# Binding a mixed greasy and arginine-rich face on the gamma subunit of sarcosine oxidase

The site on this target combines two surfaces that ask for different chemistry. One is nonpolar, formed by helix side chains and a proline-containing loop. The other is studded with arginines, whose long charged side chains can be paired with acids, hydrogen-bonded or covered by nonpolar groups. A small binder has to serve both at once.

The target was the gamma subunit of sarcosine oxidase from Paracoccaceae, an enzyme that breaks down sarcosine. All structures and outcomes described here were computed, not measured.

Target sequence: MSDIAQAPLRRFSGDALVEDTGPTGMVTLRGTLRSGAILSAVQGALGLGVPAVRRVESGPRGAVLWMSPDELMLVCPVAEAAGIADSIAEKLAGEHFLALDLSSARSRFRISGAGARDVLAKGAPVDLSPATFGVGELRRTRLGSVAVAFWCTGPDMFELICFRSVADHVYDWLCLAARPGGRVGLY

Starting binder sequence: LPENWRPYLAGFFIYIDGEKYFLGLTIYEDKNGKIRIIPAELIKVDKDTDEVLEVVAEKEIEL

In the starting model, binder residues P7 and L9 on strand 1 covered target residues L176, W173, A177 and K122. F13 and F22 lay against the target's 123–127 segment, E41 on strand 3 paired with target R142, and the loop residues T49 and D50 met target R54, V126 and D127. This design was the first reference.

## Strands one to three, facing K122–D127 and R142

Round 1 combined G11T + F22H. The double variant was predicted to bind less strongly than the reference. G11 on strand 1 had made only slight contact with target A121, K122 and L186, while F22 on strand 2 packed against G123, A124 and P125. Neither new side chain was placed with confidence. Histidine is more polar than phenylalanine and may suit this nonpolar patch less well, but the pair alone cannot divide the blame. The starting design remained the reference.

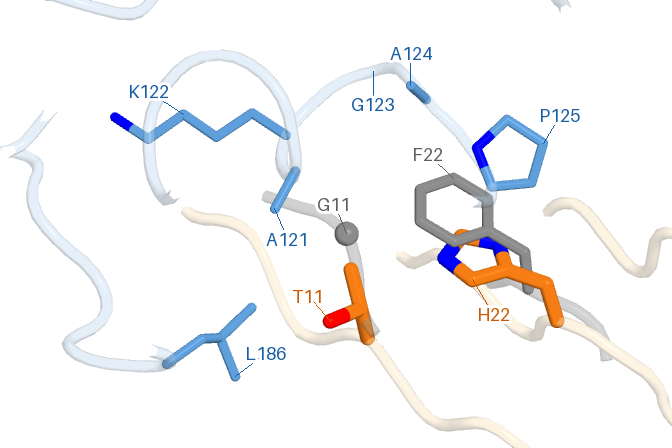
Close-up of G11T + F22H, with the old side chains gray, the new ones orange and target residues A121, K122, G123, A124, P125 and L186 blue. The close-ups each come from a single predicted structure, whose polar contacts are dashed; a bond that most other predictions lack is treated as absent in the text.

Round 2 tested E41I on strand 3. According to the structural model, this substitution increased binding to the target by a wide margin. E41 had formed a salt bridge with target R142; I41 instead packed on G144 and S145, and binder V55 moved into contact with R142. Nonpolar contact spread over this area may be worth more than the single charge pair. E41I was carried forward as the new reference.

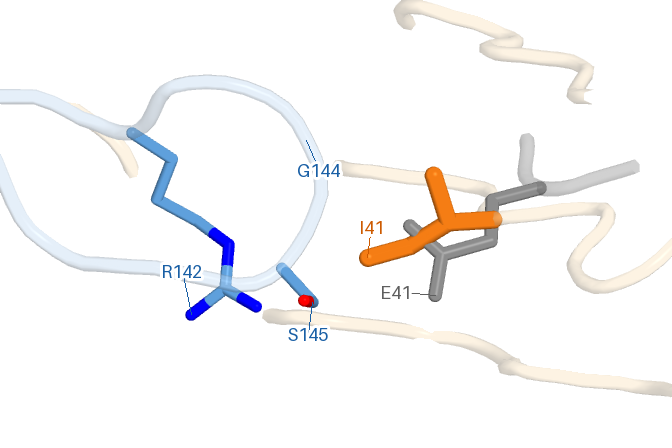
Close-up of E41I, with target residues R142, G144 and S145.

Round 3 brought in F13R + F22E. The predicted effect on this binder was a large loss of affinity. F13 had packed on target P125, V126 and D127, and F22 on G123, A124 and P125; the model was unsure where either replacement belonged. Two charged side chains probably could not replace the nonpolar cover of two aromatic rings, though this round does not separate their effects. The reference, with I41, was retained.

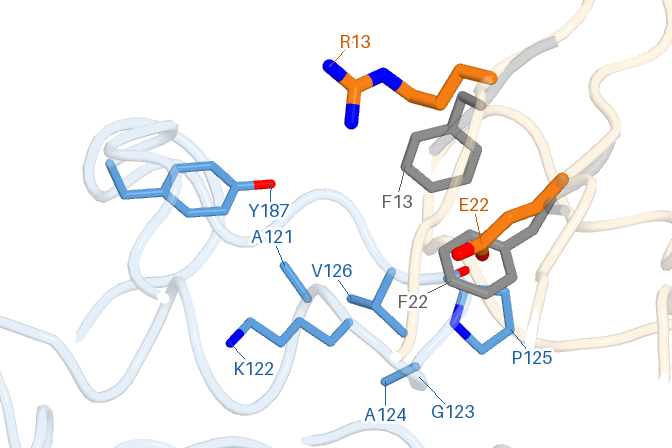
Close-up of F13R + F22E, with the variant laid onto the earlier design's pose and target residues A121, K122, G123, A124, P125, V126 and Y187.

Round 4 examined G11T by itself. The variant was predicted to bind much less strongly. T11 actually packed on target K122, where G11 had only grazed A121 and K122, so the contacts do not explain the loss. The added bulk may have been poorly tolerated at this position. The prediction counts against G11T on its own in this reference, but leaves the share of F22H in round 1 open. The reference did not change.

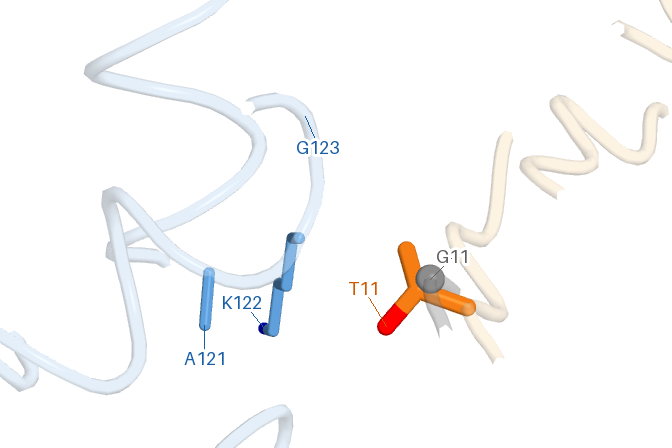
Close-up of G11T, with target residues A121, K122 and G123.

Round 5 paired V45L + V55D. According to the structural model, the two together decreased binding to the target sharply. V45 on strand 3 had packed on target P125, and V55 on strand 4 on R142. Both new side chains lacked a confident position. Loss of the two compact nonpolar contacts is a plausible cause, but the effects of the two substitutions remained mixed. The design with I41 stayed in place.

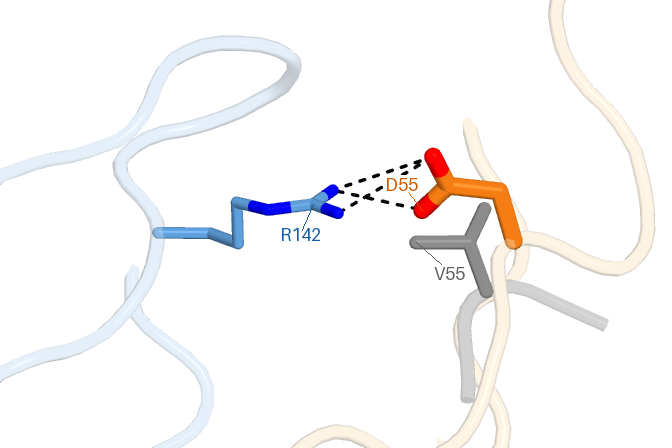
Close-up of V55D, with target residue R142.

## The start of strand one and the nearby loop

Round 6 tried L9F on strand 1. This substitution was predicted to lower the binder's affinity. L9 had packed on target K122, W173, L176 and A177, whereas F9 made only light contact with K122 and V184. The contact between V55 and R142 also disappeared. The larger ring apparently did not settle into the surface that leucine had covered. L9 was kept in the reference.

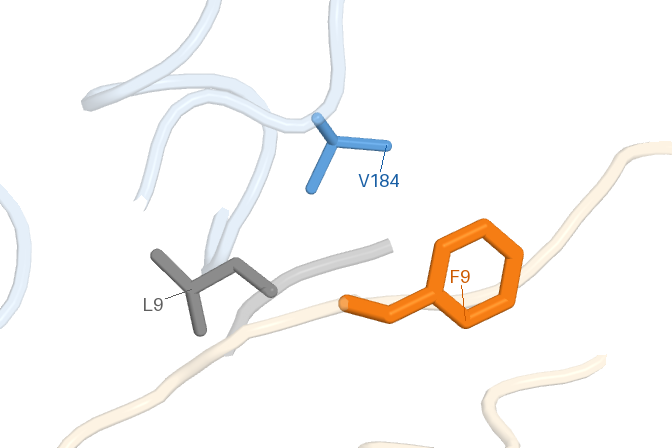
Close-up of L9F, with the old binder laid onto the new pose and target residue V184.

Round 7 changed P7D, two residues earlier on the same strand. The variant was expected to bind less strongly. P7 had packed on target L176; D7 only brushed L176 and R179, and the hydrogen bond from the backbone of T49 to R139 was lost. A charged aspartate is likely a poor partner for nonpolar L176, and being near R179 did not make up for it. P7 remained.

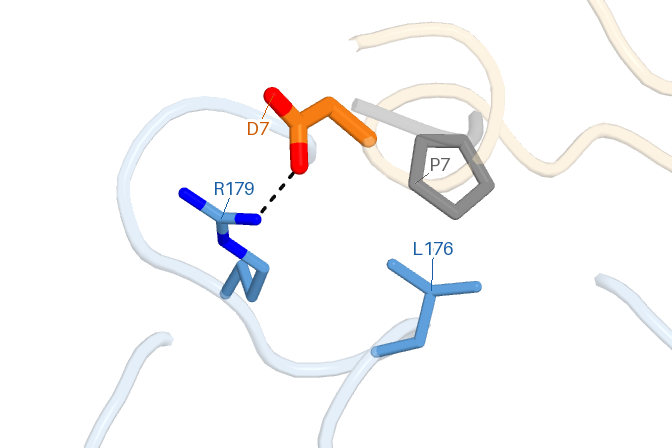
Close-up of P7D, with target residues L176 and R179.

Round 8 joined D50S + E58D. According to the structural model, the pair greatly decreased binding to the target. The side chain of D50, in the loop, had hydrogen-bonded to the backbone of target D127 and packed on V126. S50 kept only faint contact with P125, V126 and D127. E58 on strand 4 had grazed S145, and D58 had no lasting contact. The shorter serine may reach the target less well, but the two effects were not isolated. Neither substitution was adopted.

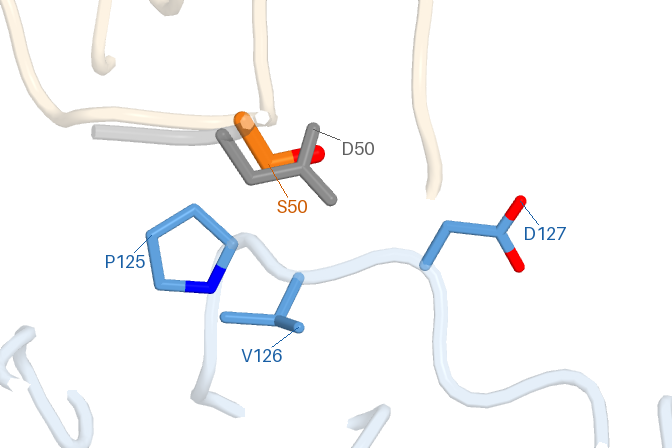
Close-up of D50S, with target residues P125, V126 and D127.

Round 9 replaced the first residue, L1M. The predicted effect on this binder was to leave affinity about unchanged. Neither L1 nor M1 held a steady contact with the target, which fits the small effect of exchanging one nonpolar side chain for another there. The reference kept L1.

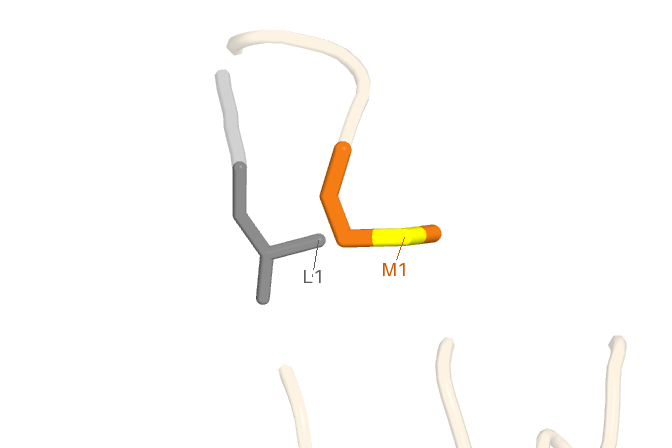
Close-up of L1M, with no target residue close enough to be drawn.

## Strand three, the loop and position 13

Round 10 tested I43Q on strand 3. The variant was predicted to bind less strongly. In this reference I43 packed on target P125, while Q43 formed a hydrogen bond with R142. The polar bond evidently did not compensate in the prediction, perhaps because nonpolar cover was lost. I43 was retained.

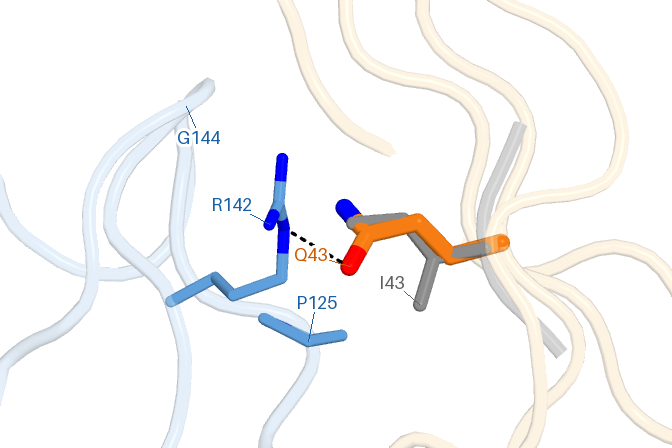
Close-up of I43Q, with target residues P125, R142 and G144.

Round 11 combined A10G + D50Q. According to the structural model, binding to the target decreased greatly. Q50 preserved the hydrogen bond to the backbone of D127 and packed on both V126 and D127, and residue 10 still only grazed K122. The backbone bond from T49 to R139 was lost, but the local contacts at the two changed positions do not explain so large a fall. Nor can it be assigned to either substitution. The reference stood.

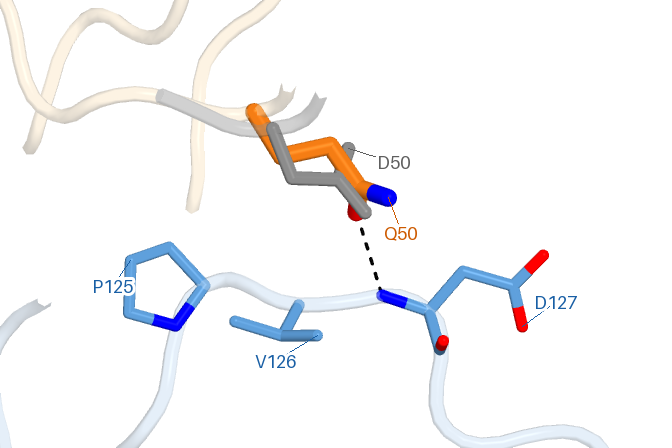
Close-up of D50Q, with target residues P125, V126 and D127.

Round 12 made the loop substitution T49I. It was predicted to lower this binder's affinity substantially. T49 had packed on target R54, and its backbone had hydrogen-bonded to R139; I49 was not confidently placed. A bulkier, wholly nonpolar side chain may suit this arginine-lined spot less well than threonine. T49 was kept.

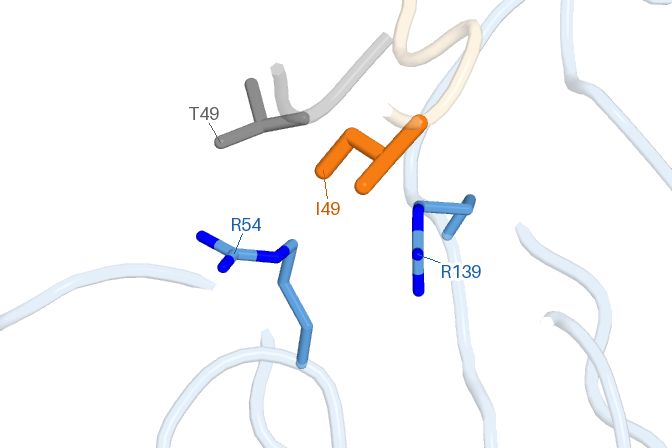
Close-up of T49I, with the variant laid onto the earlier design's pose and target residues R54 and R139.

Round 13 returned to position 13 with F13K alone. The variant was expected to bind far less strongly. The phenylalanine's packing on P125, V126 and D127 gave way to a lysine without a dependable position. Any attraction between lysine and the acidic D127 seems not to have offset the lost aromatic surface. The reference retained F13.

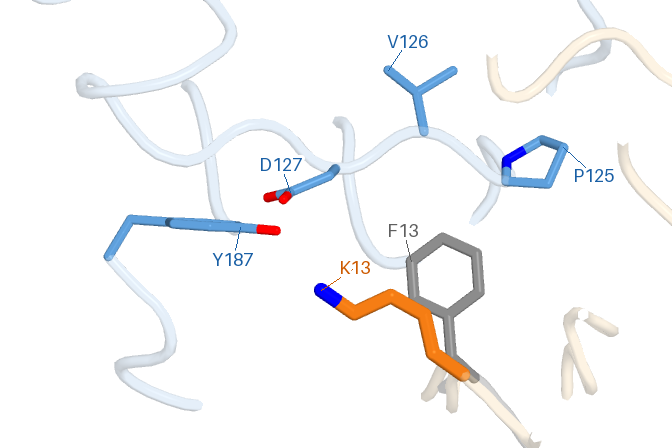
Close-up of F13K, with target residues P125, V126, D127 and Y187.

## The terminus and the strands

Round 14 changed P2S near the start of the chain. According to the structural model, this left binding to the target about the same. Neither residue had a steady target contact, consistent with a position outside the working interface. P2 stayed.

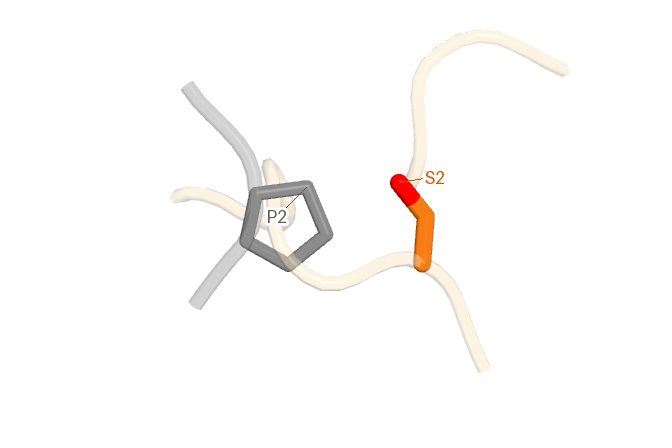
Close-up of P2S, with the old binder laid onto the new pose and no target residue close enough to be drawn.

Round 15 examined V45I on strand 3. The predicted result for this binder was a large drop in affinity. V45 had packed on target P125, but the model could not settle I45. Since isoleucine is also nonpolar, its extra size is the likelier difficulty. V45 was retained.

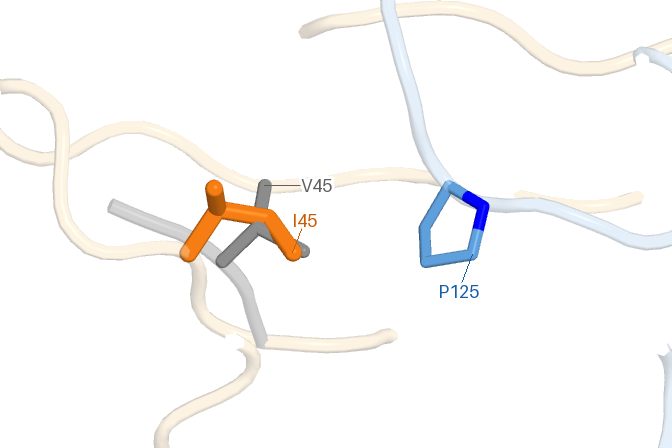
Close-up of V45I, with target residue P125.

Round 16 introduced E58P on strand 4. The variant was predicted to bind less strongly. The slight contact between E58 and S145 vanished, as did the backbone bond from T49 to R139, although I43 gained packing on R142. Proline cannot donate a backbone hydrogen bond, so it may have disturbed the strand. E58 remained in the reference.

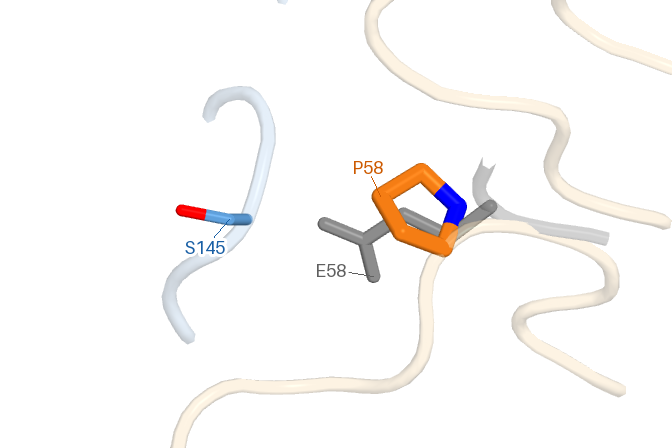
Close-up of E58P, with target residue S145.

Round 17 combined L9F + P39K. According to the structural model, the pair increased binding to the target by a wide margin. F9 now packed on K122, W173, L176 and A177, the same residues that L9 had covered. K39 on strand 3, like P39, had no steady target contact. I43 gained packing on R142 while V55 lost its own. Unlike in round 6, the aromatic ring found the nonpolar surface, but the contacts do not show how P39K contributed, and it was not tested alone. Both substitutions were carried forward.

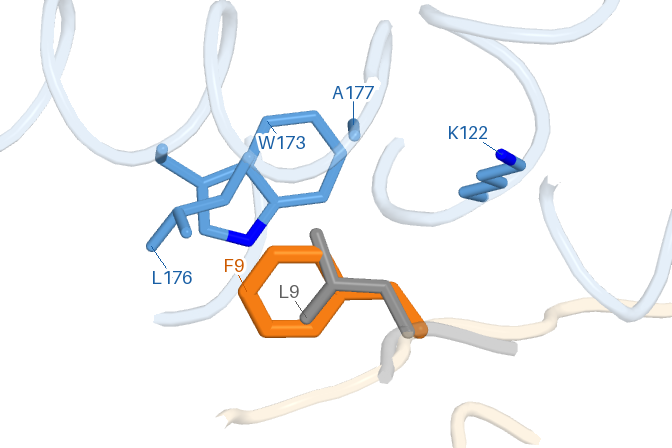
Close-up of L9F, with target residues K122, W173, L176 and A177.

## The final design

The best design overall was the one from round 17, carrying L9F + P39K + E41I relative to the start. It was predicted to bind far more strongly than the starting design, with a confidently modelled interface.

Final binder sequence: LPENWRPYFAGFFIYIDGEKYFLGLTIYEDKNGKIRIIKAILIKVDKDTDEVLEVVAEKEIEL

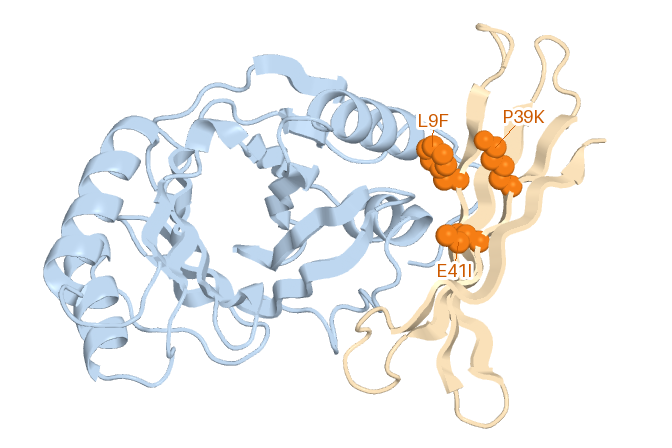
The whole final complex, with the target pale blue, the binder pale orange and the side chains that differ from the start shown as orange spheres.

## What this target wants from a binder

The predictions favor a nonpolar strand 1. Position 7 should keep proline against L176, with its backbone bonded to R179, rather than aspartate. Position 9 needs a nonpolar side chain that truly covers K122, W173, L176 and A177. Leucine did so, and phenylalanine did so only alongside P39K. Position 13 favors phenylalanine against P125, V126 and D127; lysine was unfavorable alone. Phenylalanine at 22 also looks worth keeping, though its replacements were tested only in pairs.

On strand 3, the predictions favor isoleucine at 41 over an acid, isoleucine at 43 over glutamine, and compact valine at 45, where isoleucine alone was already unfavorable. In the loop, threonine at 49 suits R54 and R139 better than isoleucine. Aspartate at 50 is the cautious choice, since both alternatives came with a second substitution.

Threonine at 11 and proline at 58 are best avoided, while positions 1 and 2 tolerated the changes tried. One possible weakness remains: binder R6 sits near target R179, bringing like charges together, and no substitution there was tested.